# Varying an antibody Fv against a sigma-70 subunit

Our target is RNA polymerase subunit sigma-70 from Planctomycetaceae: MHFSTDGVINMNNDDNQTTETASEEHVRLIAQAQRRIYAFIFSLVGHATDADDILQETNVVLWRKRETYEPGTNYLAWAFAIARLQVLSHRSEKARKGLKFDDNLLEKIAKVASTETEQYDRRSAALQNCLQKITATQRELIARRYQPDGTVISLAADIGKTSKAVSESLRRVREKLRLCIERTLAAEARL

Our starting binder is this antibody Fv: VH: EVQLVQSGAEVKKPGSSVKVSCKASGGTISNYAISWVRQAPGQGLEWMGGIVPAIFRINYAQKFQGRVTITADESTSTAYMELSSLRSEDTAVYYCARGTLNDFLGFDSWGQGTLVTVSS VL: NFMLTQPHSVSESPGKTVTISCTRSSGNIALGNVYWYQQRPGSAPTTVIYRNSKRPSGVPDRFSGSIDSSSNSASLTISGLKTEDEADYYCQSSDLFIGIAVFGGGTKLTVL

Predicted structure:
């Protein structure tokens, strides 16, 4: 299992390490996704003005429905599904006003499944979210074990426990992470 | 696996209303679409309308516009369909069916059906 | 609105292959996703094909779906026909811009 700790926000029971509310985290998710959501919408509509309008409408929904996003799943997949629905709604409104549609754009909208993120991106995002769901002690145990030259023996010595106790703790944490990642990827597939 | 569990059979008089429920057991409706489909005895499937809670969107088939009301309660994972001004022709089995956000009018799960009988 | 037209009934012997057609009256079949549902007597429908050609988990690979843009139609093909395949089959498509779903009239498959 490959772990990345870059950009990981520590959410634990230790008040010294808790810096962000769920609403603040969601604002960050929206902000981090803006460029990719815009590119996705633009690829469907082909006009910058329409893409800007649809992005604004999408952001309103992403915020209002933020509690329906399943934490630990691929945020971009969820956001792209919402954005595609907003593209469809925008085009339906234009049709009722008698505006013409480009046939190529209609074919694109009809055939676009949400853009599959690369398998790597999905697993990396799932791991980052799952690391937020284990305790700070468990995250530190994993991080120390998988540093260069990290061993169970050296980690056991550092924390004053037996190698057997550390191995069992690592096994339990790995199993938690594995199940969380699998559940996250399965939930994303339902979108 | 999520199951769609519908309310029980109902017998109604002409001119009254019926409200059928559809609960997502073991899951949620917040990131899905719920449609209502009816089937009169010996007849085919007929789409009545649907709701996409995530984007606050409700659509009705033109035939039922004005008589059908579809709602959702995300906190209880339950969708509702109410059909008013009932006639004998409204005797049918009423199904709920679930779509995804990416394909909200294609159905991957079906409720067990609710028989509504309209008779004098 | 558009209509989807299916044959009223088809029949075929066990072990053979049957194809059920579904023709869209207007618009482009390729712009909506086609679904196929199986309904046995007294039971709710179940999905056997989604998004034109894909099978849900648990549906045998002898069920296949396709679309043909030149005839504006979809097809459900069941190979290696079994007696348990006897059911009503509905195609369904949609116009996602208007926000409507449309079912075909249904096809009764008899396995003799």
């Amino acid at each position: 299992m490959h772990f990345s700790t870059d950009g990981v926000i520590n959410m634990n029971n230790d008040d010294n390490q808790t810096t962000e509310t769920a609403s603040e985290e969601h604002v960050r998710l929206i902000a981090q996704a803006q460029r990719r959501i815009y590119a996705f919408i633009f690829s469907l509509v082909g006009h910058a003005t329409d893409a800007d309008d649809i992005l604004q409408e999408t952001n309103v929904v992403l915020w209002r429905k933020r509690e329906t996003y399943e934490p630990g799943t691929n945020y971009l997949a969820w956001a792209f599904a919402i954005a595609r629905l907003q593209v469809l709604s925008h085009r339906s409104e234009k049709a009722r006003k008698g505006l013409k549609f480009d046939d190529n754009l209609l074919e694109k909208i009809a055939k676009v499944a949400s853009t599959e993120t690369e398998q790597y991106d999905r697993r990396s995002a799932a791991l980052q979210n799952c690391l937020q769901k284990i305790t700070a002690t468990q995250r530190e145990l994993i991080a120390r074990r998988y540093q260069p030259d990290g061993t169970v023996i050296s980690l056991a010595a550092d924390i004053g426990k037996t190698s057997k106790a550390v191995s069992e703790s690592l096994r339990r944490v790995r199993e938690k992470l594995r199940l969380c990642i699998e559940r996250t990827l399965a939930a994303e597939a339902r979108l | 696996e999520v199951q769609l569990v519908q309310s029980g059979a109902e017998v109604k008089k002409p001119g009254s209303s019926v409200k059928v429920s559809c609960k997502a057991s073991g899951g949620t409706i917040s990131n899905y679409a719920i449609s209502w489909v009816r089937q009169a005895p010996g007849q085919g499937l007929e789409w009545m309308g649907g709701i996409v809670p995530a984007i606050f969107r409700i659509n009705y088939a033109q035939k039922f516009q004005g008589r059908v009301t579809i709602t959702a309660d995300e906190s209880t994972s339950t969708a509702y369909m109410e059909l008013s001004s009932l006639r004998s022709e409204d005797t049918a089995v009423y199904y709920c069916a679930r779509g995804t956000l990416n394909d909200f009018l294609g159905f991957d799960s079906w409720g067990q059906g609710t028989l509504v009988t309209v008779s004098s | 609105n558009f209509m989807l037209t299916q044959p009223h009934s088809v029949s075929e012997s066990p072990g053979k292959t049957v194809t059920i057609s579904c023709t869209r009256s207007s618009g482009n079949i390729a712009l909506g996703n086609v679904y196929w549902y199986q309904q046995r007597p007294g039971s709710a429908p179940t999905t056997v094909i989604y998004r034109n050609s894909k099978r849900p988990s648990g549906v045998p690979d002898r069920f296949s779906g396709s679309i043909d843009s030149s005839s504006n139609s979809a097809s459900l093909t069941i190979s290696g026909l079994k007696t348990e395949d006897e059911a009503d089959y509905y195609c369904q498509s949609s116009d996602l811009f208007i926000g409507i779903a449309v079912f075909g009239g249904g096809t009764k498959l008899t396995v003799l």

The site is mostly helical, mixing hydrophobic target residues such as Val61, Trp78 and Leu85 with charged ones such as Lys65, Arg84 and Glu107. Every structure and binding outcome here is computed, and none is measured.

Binder residues carry HC for heavy chain or LC for light chain, and unprefixed residues belong to the target. Numbering is sequential along each chain, without an antibody scheme. Each variant is built on the running best and compared with it.

## 1. LC L31H

The interaction made by the LC L31H variant is predicted to gain strength over the start. The starting design has no reliable placement on the target, whereas now LC His31, in CDR-L1, rests against Glu107. A polar ring plausibly suits that acidic neighbour, though this hardly explains the whole complex settling. We carry the mutation forward.

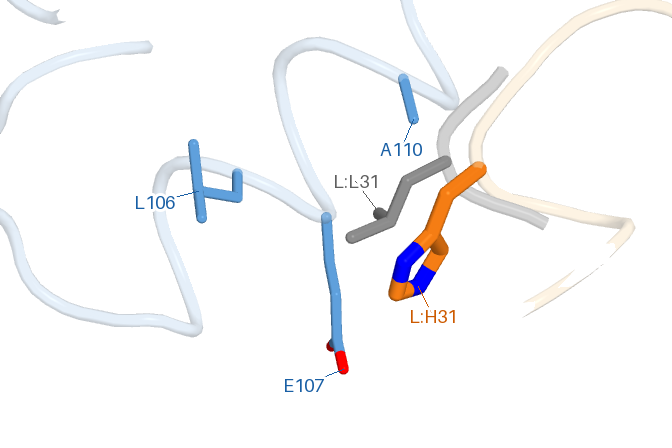
LC L31H near Leu106, Glu107 and Ala110, with the old side chain gray, the new one orange and target residues blue. Here and below, any dashes link polar atoms that lie close in one sampled model; a bond that most other predictions lack is treated as absent in the text.

## 2. HC L101F

Variant HC L101F gives a large loss in predicted affinity. In the running best, this CDR-H3 leucine sits against Ala81 and Leu85, one helical turn apart. With phenylalanine, the binder cannot be placed with confidence. Both side chains are hydrophobic, so the likely problem is the ring's size and shape. Leucine stays.

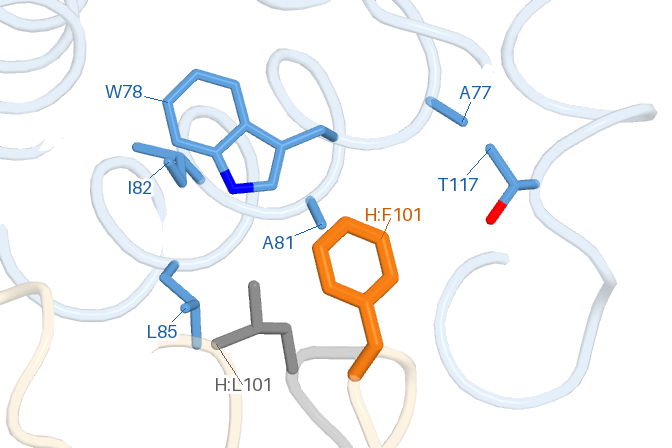
HC L101F overlaid on the earlier pose, near Ala81, Ile82 and Leu85.

## 3. HC P53N/A54Q with LC R51F

Basically, HC P53N/A54Q with LC R51F pushes predicted binding sharply downward. In CDR-H2, HC Pro53 makes a backbone hydrogen bond to Lys65, and HC Ala54 grazes Val61 and Lys65. In CDR-L2, LC Arg51 brushes Ala113, Ser114 and Thr115. After the mutations, no dependable arrangement remains. Losing proline may loosen its loop, but we cannot single out any mutation, and we keep none.

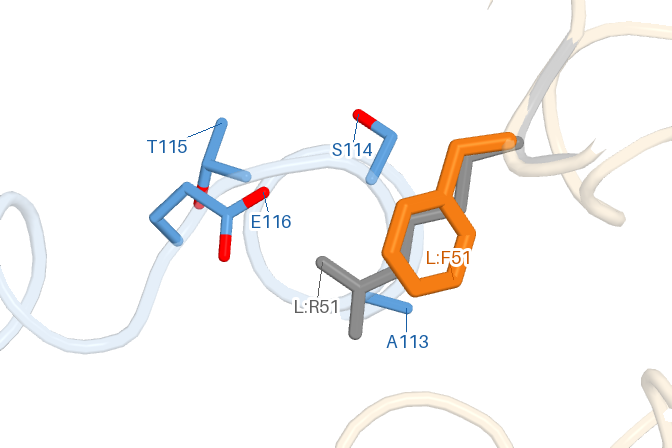
LC R51F overlaid on the earlier pose, near Ala113, Ser114, Thr115 and Glu116.

## 4. HC A54Y

When HC A54Y is applied, contact with the target should weaken greatly. The alanine only just reaches Val61 and Lys65, yet tyrosine leaves the binder's position uncertain. Perhaps a broad, rigid ring with a polar tip cannot adapt to the space between them. The running best stands.

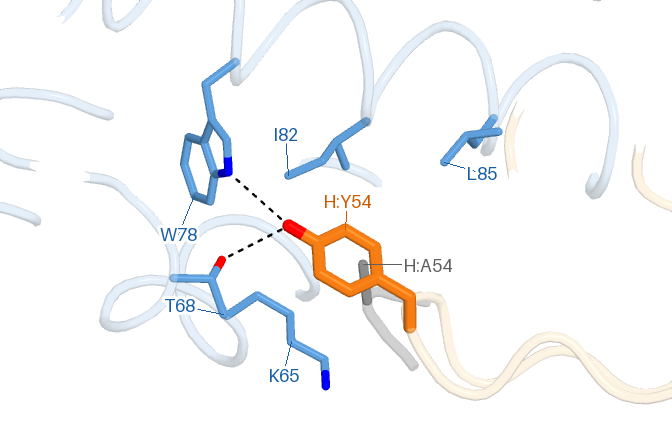
HC A54Y among Lys65, Trp78, Ile82 and Leu85.

## 5. HC I55F

The modelled interaction of the HC I55F variant loses much of its strength against the running best. HC Ile55, in CDR-H2, nestles against Ile82 and Leu85, while the phenylalanine version finds no convincing fit. This helix face seems to suit a compact, branched side chain better than an aromatic one, and we retain isoleucine.

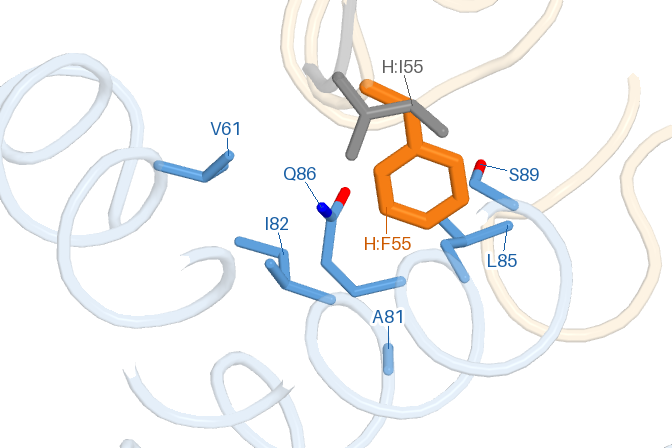
HC I55F overlaid on the earlier pose, near Val61, Ile82 and Leu85.

## 6. HC N31K

Variant HC N31K brings a steep drop in predicted affinity. HC Asn31, in CDR-H1, hydrogen-bonds to Trp78 and to the backbone of Thr68. With lysine, the complex is poorly defined. A short amide can both donate and accept hydrogen bonds, and the longer lysine, which only donates, probably cannot match its geometry. Asparagine stays.

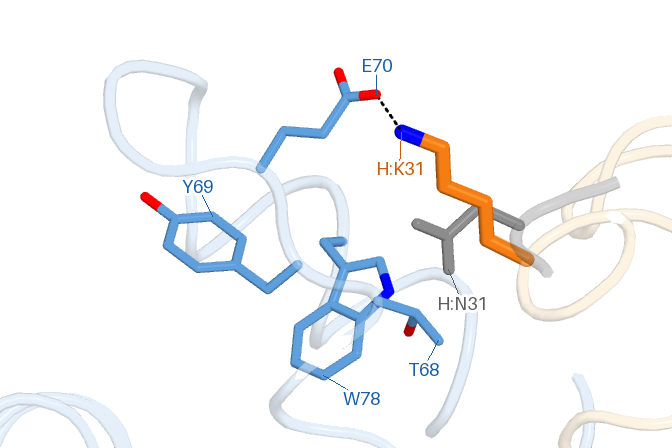
HC N31K beside Thr68, Tyr69, Glu70 and Trp78.

## 7. LC N33R

LC N33R drives computed binding a long way down. This CDR-L1 asparagine makes only glancing contact with Ala113, but with arginine the binder has no trustworthy position. So faint a contact does not explain the result, although the added length and charge may be hard to accommodate. We set the variant aside.

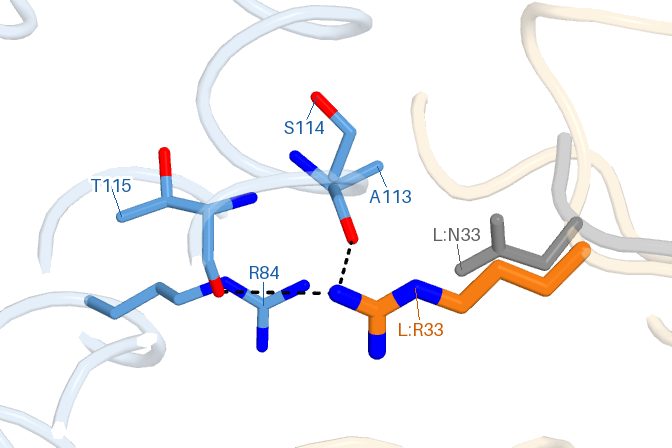
LC N33R beside Arg84, Ala113 and Ser114.

## 8. HC A54K

With HC A54K, the hold on the target is expected to weaken severely. Alanine's light contact with Val61 and Lys65 gives way to an unresolved interface. Lysine is flexible, so the likelier difficulty is bringing a positive charge near Lys65 and a hydrophobic surface. The running best is unchanged.

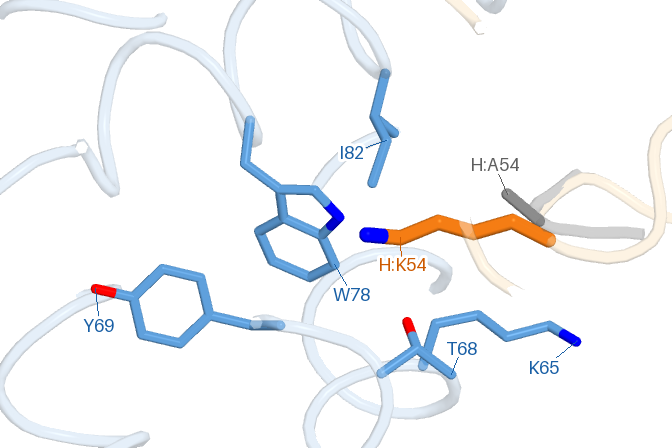
HC A54K overlaid on the earlier pose, near Lys65, Trp78 and Ile82.

## 9. HC N31D

The HC N31D variant makes a far weaker predicted interaction than the running best. Aspartate has nearly the shape of asparagine, yet no reliable complex emerges. It adds a negative charge and lacks the amide's donor group, which suggests that the bonds to Trp78 and the Thr68 backbone depend on chemistry as well as length. Again we keep asparagine.

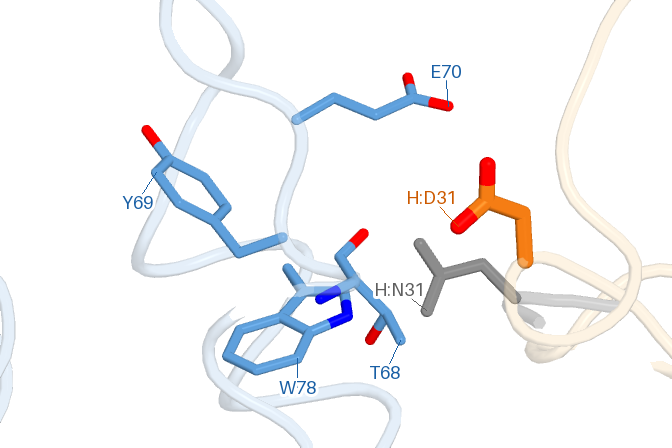
HC N31D overlaid on the earlier pose, near Thr68, Glu70 and Trp78.

## 10. LC F97I

Variant LC F97I gives a gain in predicted affinity. In CDR-L3, the phenylalanine lies against Arg91, Ser92 and Ala95, with a backbone hydrogen bond to Ser92. Isoleucine keeps that bond and the packing with Arg91 and Ser92, while trading Ala95 for the target's Phe101 and Leu106. Those larger partners probably let it bury more hydrophobic surface. This becomes the running best.

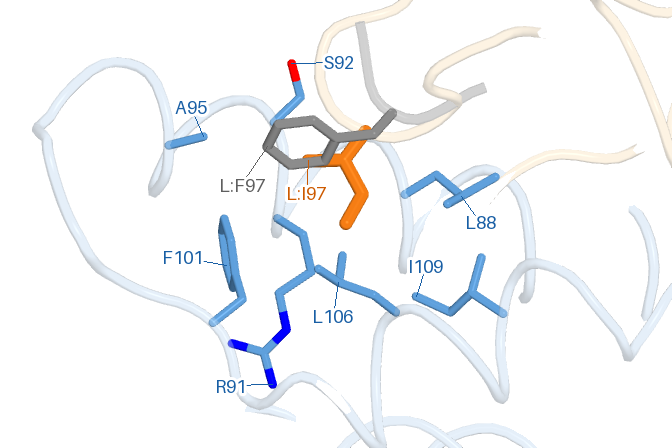
LC F97I among the target's Arg91, Ser92, Ala95, Phe101 and Leu106.

## 11. HC A54R/L101T/N102Y

Basically, HC A54R/L101T/N102Y sends modelled binding far downward. Beforehand, HC Ala54 skims Val61, Lys65 and Ile82, HC Leu101 covers Ala81 and Leu85, and HC Asn102 makes a backbone hydrogen bond to Arg84. Afterward, we cannot say where the binder sits. Charge near Lys65, reduced hydrophobic packing and a bulky ring in CDR-H3 could each contribute. None of these mutations goes forward.

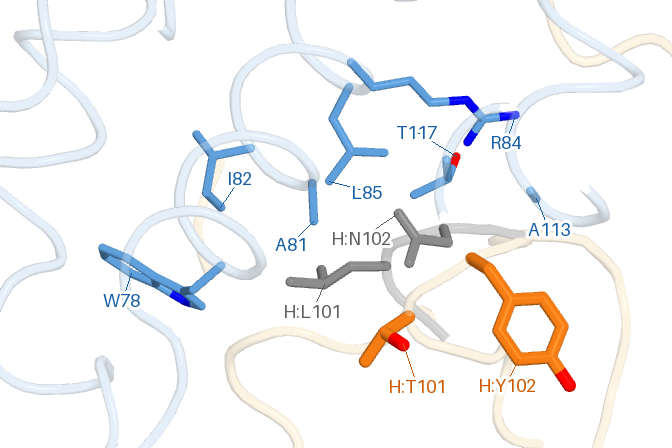
HC L101T/N102Y overlaid on the earlier pose, near Ala81, Arg84 and Leu85.

## 12. HC F104L

When HC F104L is applied, predicted binding weakens greatly. HC Phe104, in CDR-H3, presses on Leu85, and the leucine version has no secure placement. At this position the ring's reach and flat face may be what completes the packing, so phenylalanine stays.

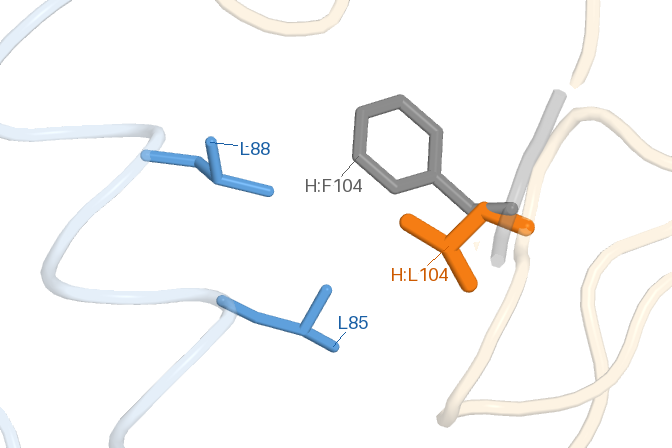
HC F104L beside Leu85 and Leu88.

## 13. HC I55Q

The interaction made by the HC I55Q variant is computed to lose a great deal of strength. The isoleucine currently contacts Ile82, Leu85 and Gln86, and glutamine leaves the docking in doubt. Burying an amide against that largely hydrophobic surface is probably costly. Together with HC I55F, this suggests that both shape and hydrophobicity matter. We keep isoleucine.

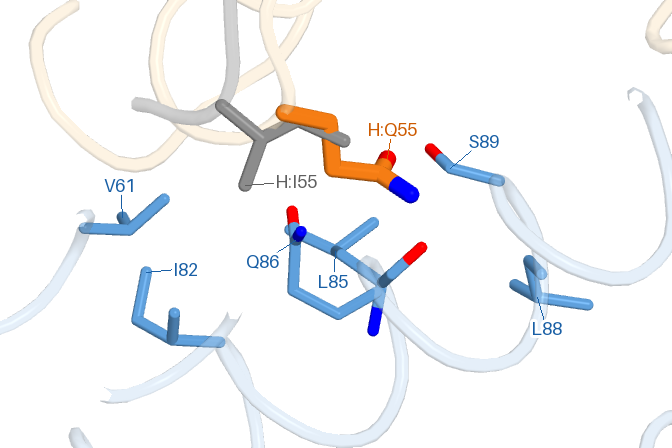
HC I55Q overlaid on the earlier pose, near Ile82, Leu85 and Gln86.

## 14. HC A54M

Variant HC A54M gives a large gain in predicted affinity. Where alanine scarcely reaches Val61, Lys65 and Ile82, methionine packs against them and extends to Trp78 and Leu85. Nearby, HC Val52 also comes to rest on Leu85.

Why methionine, when tyrosine and lysine fare so poorly? It is flexible, uncharged and hydrophobic, so it can presumably bend into a hollow that tolerates neither a rigid ring nor a charge. This is our new running best.

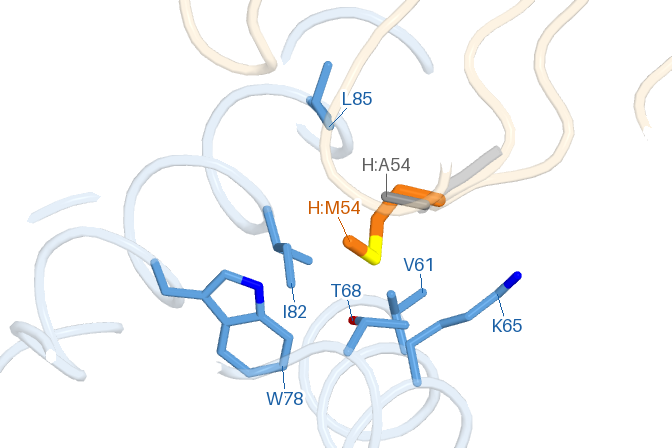
HC A54M among Val61, Lys65, Trp78, Ile82 and Leu85.

## 15. HC F56D with LC H31L/Y50K

HC F56D with LC H31L/Y50K pushes predicted binding upward. In CDR-H2, HC Phe56 leans on Lys65, while the replacing aspartate just brushes Arg64. By now LC His31 contacts the target's Asp103, Leu106 and Glu107 and hydrogen-bonds to the backbone of that aspartate. The restored leucine sits on Ala110 instead. LC position 50, in the framework, has no persistent target contact as either tyrosine or lysine.

An acidic side chain may suit the positive patch around Arg64 and Lys65, but the contacts do not clearly explain the gain, and no mutation earns the credit alone. We do see that histidine is dispensable in this setting. All three mutations go forward.

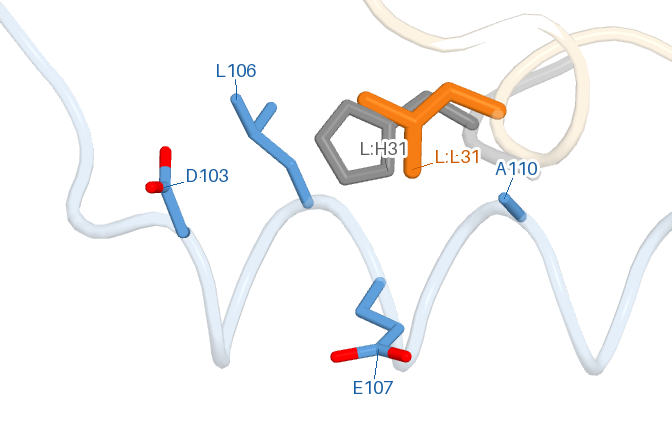
LC H31L beside the target's Asp103, Leu106, Glu107 and Ala110.

## 16. HC L101F

When HC L101F is applied to this newer background, contact with the target is expected to weaken sharply. Leucine packs with Ala81 and Leu85, whereas phenylalanine lies against Arg84 and makes a backbone hydrogen bond to it, with the binder docked differently. As in variant 2, the ring seems not to fit where leucine does. Leucine stays.

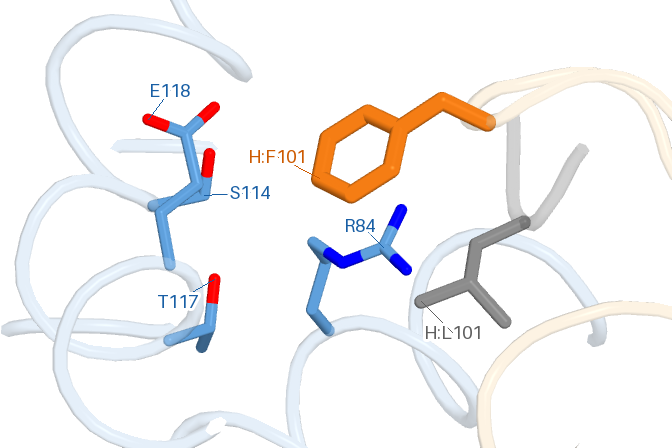
HC L101F with the earlier binder overlaid on the variant's pose, near Arg84, Ser114, Thr117 and Glu118.

## The overall best and what the target wants

The best design is variant 15: VH: EVQLVQSGAEVKKPGSSVKVSCKASGGTISNYAISWVRQAPGQGLEWMGGIVPMIDRINYAQKFQGRVTITADESTSTAYMELSSLRSEDTAVYYCARGTLNDFLGFDSWGQGTLVTVSS VL: NFMLTQPHSVSESPGKTVTISCTRSSGNIALGNVYWYQQRPGSAPTTVIKRNSKRPSGVPDRFSGSIDSSSNSASLTISGLKTEDEADYYCQSSDLIIGIAVFGGGTKLTVL

It differs from the start by HC A54M/F56D and LC Y50K/F97I. Its predicted binding is far better than the start's, and its interface is confidently modelled.

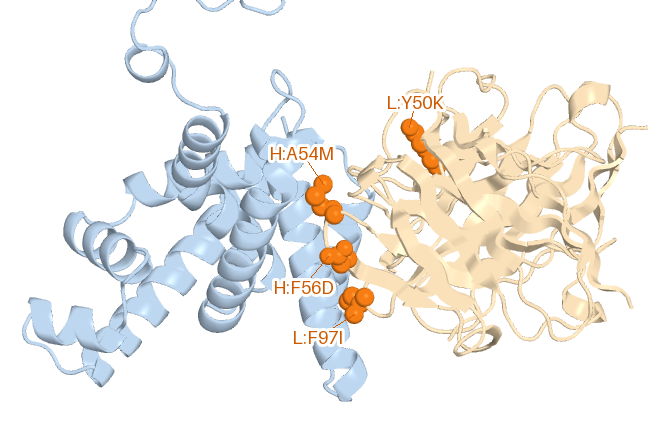
The whole final complex, with the target pale blue, the binder pale orange and side chains that differ from the start as orange spheres.

So what should we take away? The predictions favor a hydrophobic cluster around the target's Leu85, with a particular shape at each position: flexible HC Met54, branched HC Ile55 and HC Leu101, and aromatic HC Phe104, joined by HC Val52. Farther along the helix, they prefer LC Ile97 to phenylalanine against Arg91 and Ser92, beside LC Leu96 on Leu88. LC position 31 accommodates histidine or leucine, depending on the background.

Around that cluster, they favor small neutral amides, with HC Asn31 bonding to Trp78 and the Thr68 backbone, and LC Asn33 to the Ala113 backbone. The final model also has salt bridges from HC Glu74 to Lys65 and from LC Arg51 to Glu116. Hydrogen bonds link HC Pro53 to Lys65, HC Arg57 to Ser92, and HC Asn102 to Arg84 and Tyr120. No variant isolates what these latter binder residues contribute.

The predictions argue against aromatic rings at HC positions 54, 55 and 101, positive charge at HC 54, and a polar side chain at HC 55. They also favor keeping the ring at HC 104, and avoiding charged replacements for HC Asn31 or arginine in place of LC Asn33.